Fitting a nanobody to NADH dehydrogenase subunit E

How does a protein grip a surface where charged and oily groups lie side by side? This site on NADH dehydrogenase subunit E, from Pseudomonadota, is mostly helical, and it mixes aspartates, a glutamate and an arginine with leucines and other nonpolar residues. Covering nonpolar surface tends to pay, whereas stripping water from a charge is costly unless the binder supplies a new partner.

The target sequence is: MSADTVRFSDERLAEIAELVKRYPGPQSALMPVLYMAQEDFGYISMPAQEMIADLLGIHLMRVREVVTFYTMFKEQPSGKYLLEVCTNAGCMLNGAYELVDHMCDSLGIKLGETTPDGMFTIAEVECAGACGGAPVVQVNNIYHEKATPETMDELISKCRAEGGEA

The starting binder is this 119-residue nanobody: QVKLEESGGGLVQAGRSLRLSCAASEHLSLNMRLGWFRQAPGKERESVAVINAALGITSYADSVKGRFTISRDNAKKTLYLQMNSLKPEDTAVYYCAARYYSPYSPYSWGQGTQVTVSS

The two are predicted to dock like this:
Amino acid sequence: MSADTVRFSDERLAEIAELVKRYPGPQSALMPVLYMAQEDFGYISMPAQEMIADLLGIHLMRVREVVTFYTMFKEQPSGKYLLEVCTNAGCMLNGAYELVDHMCDSLGIKLGETTPDGMFTIAEVECAGACGGAPVVQVNNIYHEKATPETMDELISKCRAEGGEA
Amino acid sequence: QVKLEESGGGLVQAGRSLRLSCAASEHLSLNMRLGWFRQAPGKERESVAVINAALGITSYADSVKGRFTISRDNAKKTLYLQMNSLKPEDTAVYYCAARYYSPYSPYSWGQGTQVTVSS
């Protein structure tokens, strides 16, 4: 049982207070606050959703509706580097699933899983917005077009070098 | 966690004012919902005034609206309740309370301070 509270920093709370003033009411500020939560916490856990609902004085169901409807919001923990492979028809015809298989083998995990060291999560997305450069892989919202097993191996190595520094 | 200690209670005539203070062992974080509650003899504890520290939004029980004002001073780690135009029905033990945002977070309570309003 988690007794831990999820909290914004005081600095972030001051930003939220100013932000709310620019909207007709607290409910209208929900989307920006969710982006802040995902930036600060990495994902929007149920405790975070409950905290946001209480902070803004809105029903938890309103928070749930937005978080579950918009795919950019993550409800589950993910690795430090989220690798999202586009599997839309154009990317699929250009070998996206073969790329997913390679990346999964290279990292020793299955689609949707996180490496044991917490560094990488592999997921698929159906619309990356750049399928003209298929196959496309998003790494923490940065597009890598015309991805190959080799370019992804190189990217993973770079991420390990950076992320392994604690 | 946060330790709270109320002061400023006492006996006061109807129509007069009283200011309650609540000292906290830690800074009263913007992450907290802060409040004053009261419990009259034979009654359940009720919310009197609550402040959403981050947004500055206050809420008051209908029976005290316009008469009571909640405020805080983070530098002094203190929560206040200004009680004006006191009535005999305001007689109660007043409790300072704090919790983090989330409906499931428990309140931390002070020991209570007695306020008695004579006719």

Every structure and binding outcome here comes from computation, with nothing measured by experiment. Residues are numbered sequentially along each chain, without an antibody numbering scheme. The nanobody meets the target through its loops CDR1, CDR2 and CDR3, and each mutant is made from the running best and compared with it.

S105R replaces a CDR3 serine that has no lasting contact with the target. Is this mutant at least as good as the starting design? Yes, it is predicted to match it. The arginine only grazes the target's Ser2, Asp4 and Thr5, probably too lightly to matter, and the mutation is not kept.

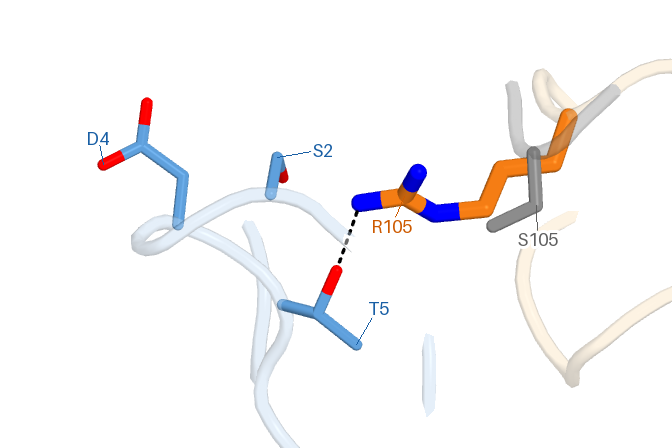
S105R beside target Ser2, Asp4 and Thr5, with the old side chain gray, the new one orange and target residues blue. These views use one predicted model apiece and draw its polar contacts as dashes; a bond that most other predictions lack is treated as absent in the text.

P103I changes a CDR3 proline that rests against the target's Glu50. Would you expect it to help the binder engage? Yes, the prediction is that it helps, and this mutant becomes the running best. Ile103 touches target Glu50, Ala53, Asp54 and Leu60, and forms a backbone-to-backbone hydrogen bond with Glu50. Proline restricts the backbone and lacks an amide hydrogen, so removing it may matter as much as adding isoleucine.

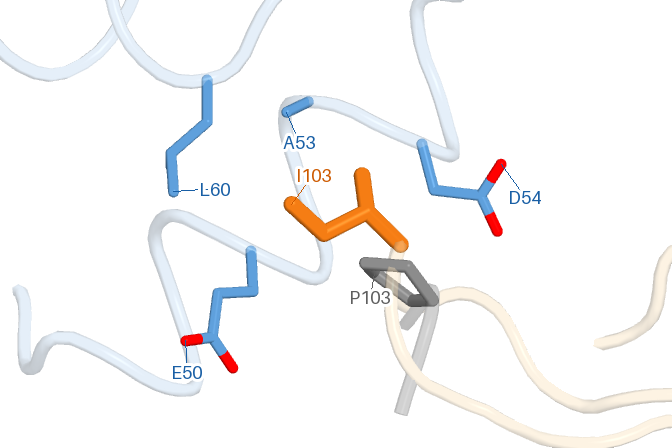
P103I with target Glu50, Ala53, Asp54 and Leu60.

Y101N puts a small amide in place of a CDR3 tyrosine lying against target Asp54 and Leu55. Does binding get better or worse? Worse, according to the prediction, so the tyrosine stays. Asn101 merely brushes target Met51, Asp54 and Leu55, which suggests that it is too short and polar to cover this patch of helix.

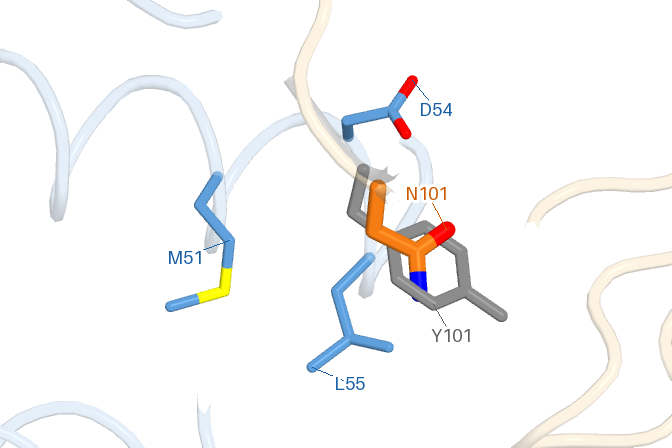
Y101N with target Met51, Asp54 and Leu55.

L30W enlarges a CDR1 leucine that touches target Asp10 in the running best. How does this affect the thermodynamic favourability of binding? The computed favourability drops sharply, and the leucine is retained. No reliable bound arrangement emerges. The indole may be too bulky here, though there are no contacts to confirm it.

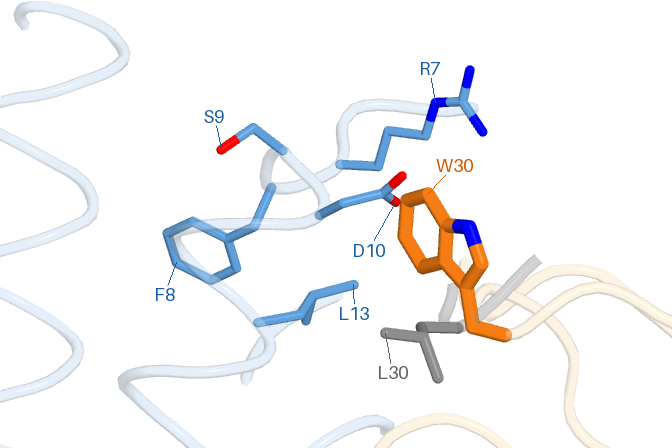
L30W with target Arg7, Phe8, Ser9, Asp10 and Leu13.

I103R brings a positive charge to the CDR3 position that contacts target Glu50, Ala53, Asp54 and Leu60. How does that look for binding? Unremarkable: predicted binding is about the same, and isoleucine stays. Arg103 only skims target Asp54, while the binder's Ser102 picks up contact with Glu50. That so much packing can go at no clear cost supports the idea that the earlier gain came partly from losing proline.

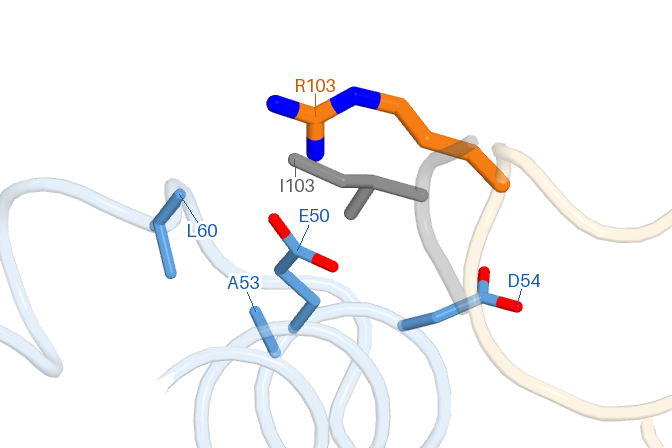
I103R with target Glu50, Ala53, Asp54 and Leu60.

L55E alters the binder's own Leu55, a CDR2 residue nestled among target Ile16, Ala17, Pro26 and Leu55. Does this mutant at least equal the running best? No, it is predicted to fall far short and is dropped. It cannot be placed on the target with confidence. The likely reason is the cost of burying a carboxylate among nonpolar side chains.

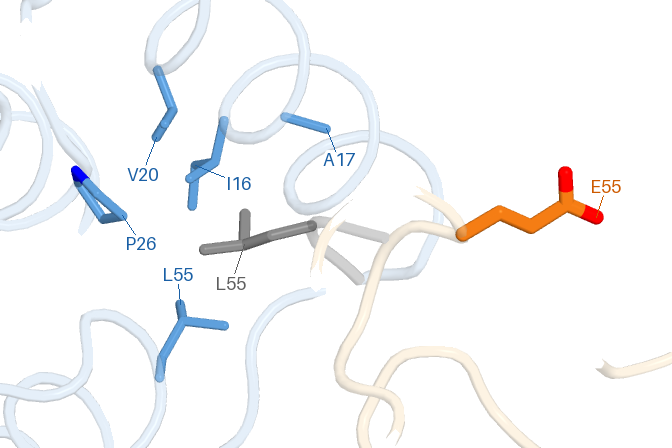
L55E, laid onto the earlier design's pose, with target Ile16, Ala17, Val20, Pro26 and Leu55.

N31R replaces a CDR1 asparagine that touches target Arg7 and Leu13 and hydrogen-bonds to the backbone of Phe8. Should it help engagement? No, it is expected to hinder it severely, so the asparagine remains. The modelled complex has no trustworthy arrangement. A long arginine probably cannot reproduce the short amide's hydrogen bond, and target Arg7 may also repel it.

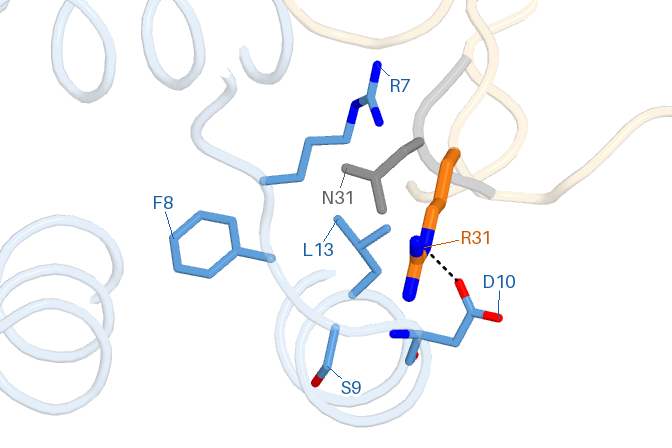
N31R with target Arg7, Phe8, Ser9, Asp10 and Leu13.

S102G removes the side chain of a CDR3 serine whose backbone hydrogen-bonds to target Asp54. Is binding better or worse for it? Better, by prediction, and the mutation joins P103I in the running best. Gly102 keeps the hydrogen bond, and the neighbouring Tyr101 gains contact with target Met51. The loop may settle more comfortably without serine's hydroxyl, although the contacts at position 102 itself do not explain the gain.

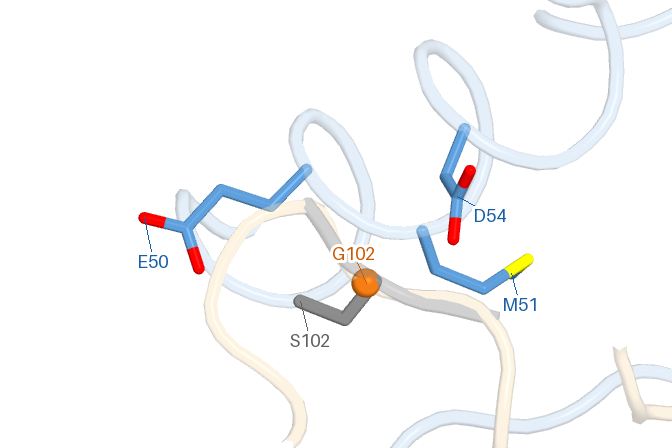
S102G with target Glu50, Met51 and Asp54.

I103W puts a large ring system in CDR3, where isoleucine now touches target Glu50, Asp54 and Leu60. What happens to the favourability of binding? It is computed to go down, and isoleucine is kept. Trp103 lies against target Ala53 and Asp54 but gives up Glu50 and Leu60. Since arginine also loses contacts without a penalty, the indole's rigid bulk is the more plausible problem.

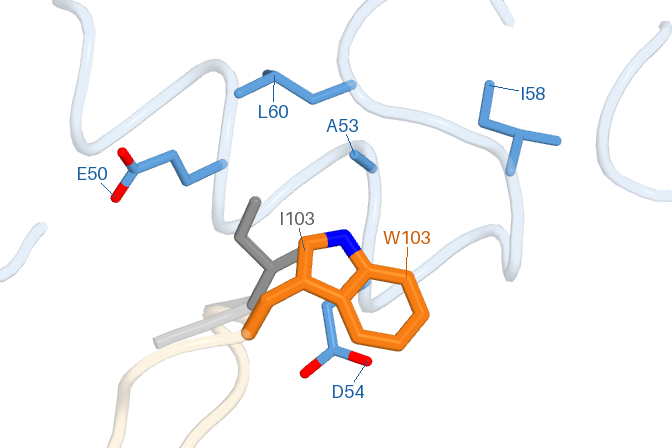
I103W with target Glu50, Ala53, Asp54, Ile58 and Leu60.

Y101S shrinks the CDR3 tyrosine that now covers target Met51, Asp54 and Leu55. How are the prospects for binding? Poor: predicted binding deteriorates greatly, and the mutant is set aside. No dependable binding position is found. As with asparagine, a small polar group seems unable to stand in for the ring's broad face.

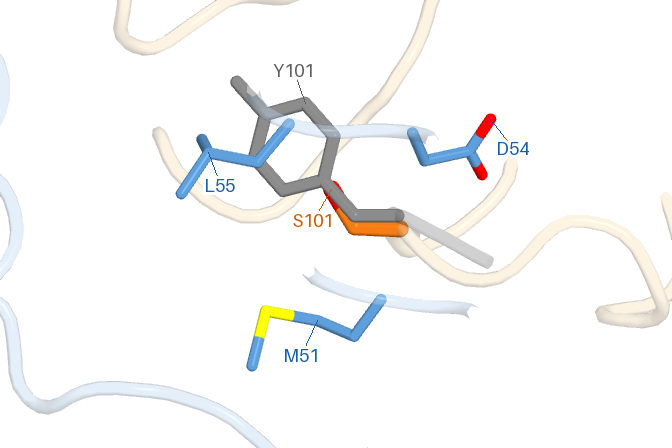
Y101S with target Met51, Asp54 and Leu55.

N52W replaces a CDR2 asparagine that hydrogen-bonds to the backbone of target Leu55. Does this mutant clear the bar set by the running best? No, it falls short in the prediction and is not kept. Trp52 touches target Leu55 and bonds to the backbones of Asp54 and Leu55. However, the binder's Arg33 loses its packing and backbone hydrogen bond with Asp54, and Tyr101 loses target Met51. The large ring appears to make its contacts at its neighbours' expense.

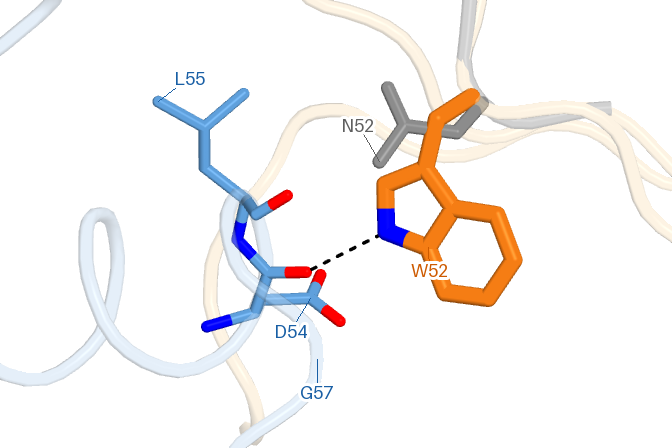
N52W with target Asp54, Leu55 and Gly57.

Y101F takes just the hydroxyl off the CDR3 ring that sits on target Met51, Asp54 and Leu55. Would you expect that to help? Yes, modelled engagement improves, and the mutation is carried forward with S102G/P103I. Phe101 touches the same residues, so the contacts alone do not explain the gain. Taken with the asparagine and serine mutants, it suggests that this patch prefers a large, wholly nonpolar face.

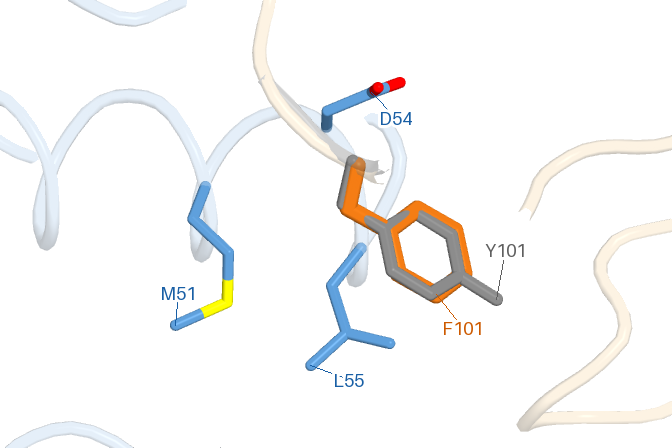
Y101F with target Met51, Asp54 and Leu55.

R33H changes a CDR1 arginine that forms a salt bridge with target Asp54 and hydrogen-bonds to its backbone. Does binding strengthen or weaken? Most likely neither, going by the prediction, and arginine stays. His33 hydrogen-bonds to Asp54 without a salt bridge, so a polar partner may be enough here, perhaps because the binder's Arg99 also pairs with that charge.

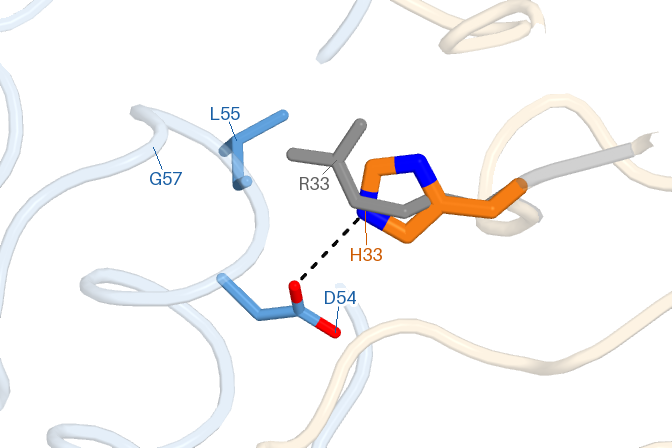
R33H with target Asp54, Leu55 and Gly57.

R33K exchanges that same arginine, with its bonds to target Asp54, for another cation. How does the favourability of binding respond? It is essentially unaffected in the computation, and the running best stands. Lys33 keeps the salt bridge and rests against Asp54, apparently making the backbone hydrogen bond dispensable.

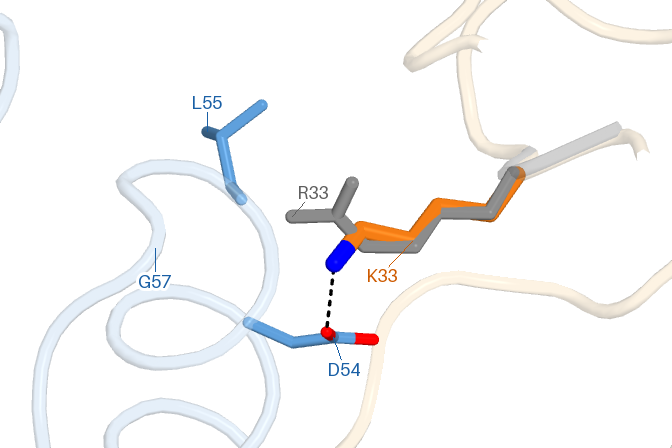
R33K with target Asp54, Leu55 and Gly57.

N52W now enters a binder carrying Phe101, where the CDR2 asparagine still bonds to the backbone of target Leu55. How does it look in this setting? Very poor: predicted binding declines steeply, and the asparagine is retained. Trp52 touches target Leu55 and bonds to the backbone of Asp54, but the bond to Leu55 is gone, as is the one from the binder's Arg33 to the Asp54 backbone. Crowding is again a plausible cause.

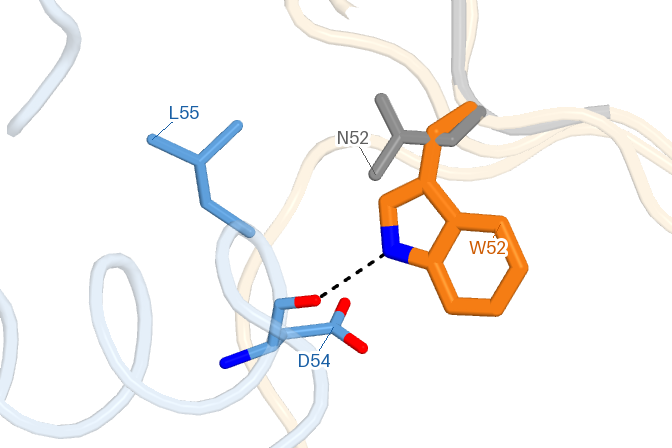
N52W with target Asp54 and Leu55.

N31I puts a branched hydrocarbon in CDR1, where asparagine meets target Arg7, Leu13 and the backbone of Phe8. Is this mutant at least as good as the running best? No, it is predicted to be far worse and is discarded. Ile31 makes no lasting contact, and the binder's Leu30, Ala54 and Tyr100 lose target Asp10, Leu13 and Arg7, respectively. Together with the arginine mutant, this suggests that the asparagine anchors this whole side of the interface.

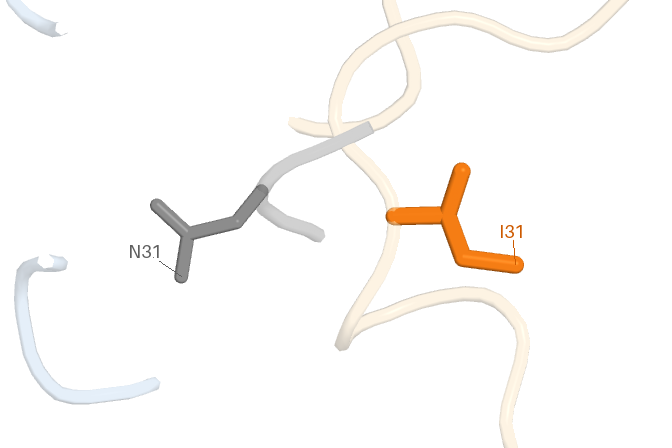
N31I, with the old binder laid onto the new pose and no target residue near enough to draw.

G102R adds a long, charged side chain to the CDR3 glycine whose backbone bonds to target Asp54. Should it help the binder engage? No, predicted engagement seems unaffected, so glycine stays. Arg102 keeps that bond, touches target Pro47 and Glu50, and forms a salt bridge with Glu50. The binder's Ile103 regains its backbone bond to Glu50, while Tyr104 loses contact with it. That loss and the cost of immobilising an arginine may offset the gains.

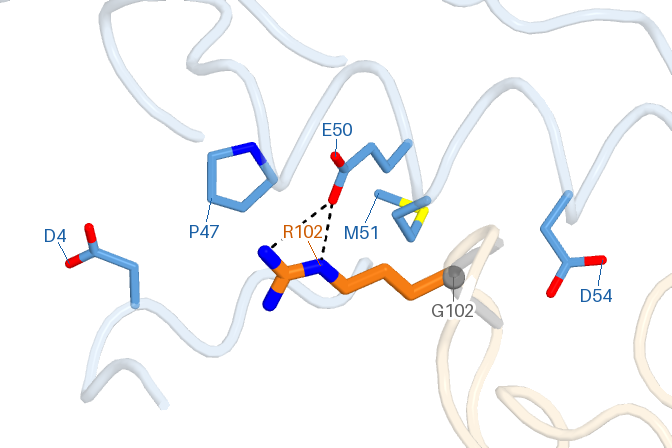
G102R with target Asp4, Pro47, Glu50, Met51 and Asp54.

I57V shortens a CDR2 isoleucine that leans on target Pro26. Does binding get worse or better? Neither, the prediction suggests, and isoleucine is kept. Val57 has no persistent contact with the target, so this touch on Pro26 probably contributes little.

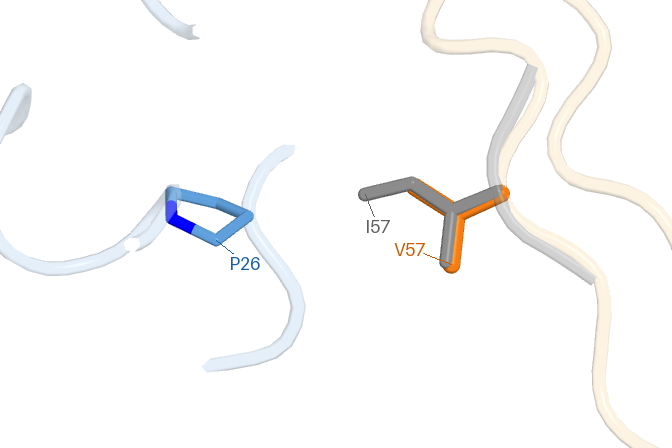
I57V with target Pro26.

The best design overall is Y101F/S102G/P103I, which has a confidently modelled interface and is predicted to bind far better than the start. Its sequence is: QVKLEESGGGLVQAGRSLRLSCAASEHLSLNMRLGWFRQAPGKERESVAVINAALGITSYADSVKGRFTISRDNAKKTLYLQMNSLKPEDTAVYYCAARYFGIYSPYSWGQGTQVTVSS

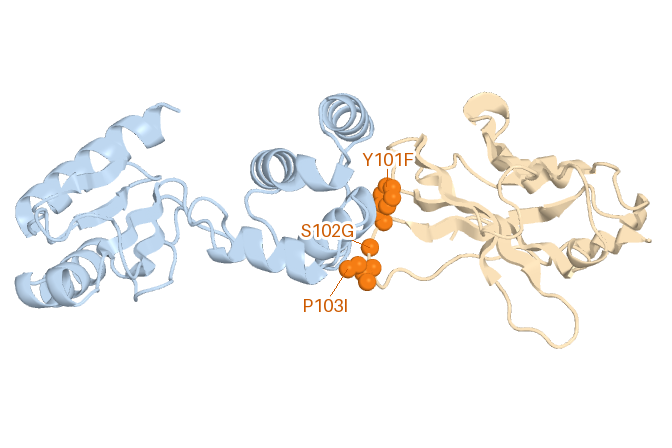
The final complex, with the target pale blue, the binder pale orange and the side chains of Y101F/S102G/P103I as orange spheres.

What, then, does this target want from a binder? Along the target helix that carries Glu50 to Leu55, the predictions favor a nonpolar aromatic ring at binder position 101, glycine over serine at 102, and isoleucine over proline at 103. Arginine does about as well at 102 or 103, but adds nothing clear despite the nearby acids. Target Asp54 is held by the binder's Arg33, Arg99 and the backbone at 102, with lysine or histidine also acceptable at 33.

Elsewhere, the predictions favor compact asparagines at binder positions 31 and 52, where they hydrogen-bond to the target's backbone, and leucine at 55, facing the oily patch around target Ala17 and Pro26. Binder positions 57 and 105 seem indifferent to the mutations tried. The changes predicted to hurt are tryptophan at 30, 52 or 103, arginine or isoleucine at 31, a negative charge at 55, and a small polar side chain at 101.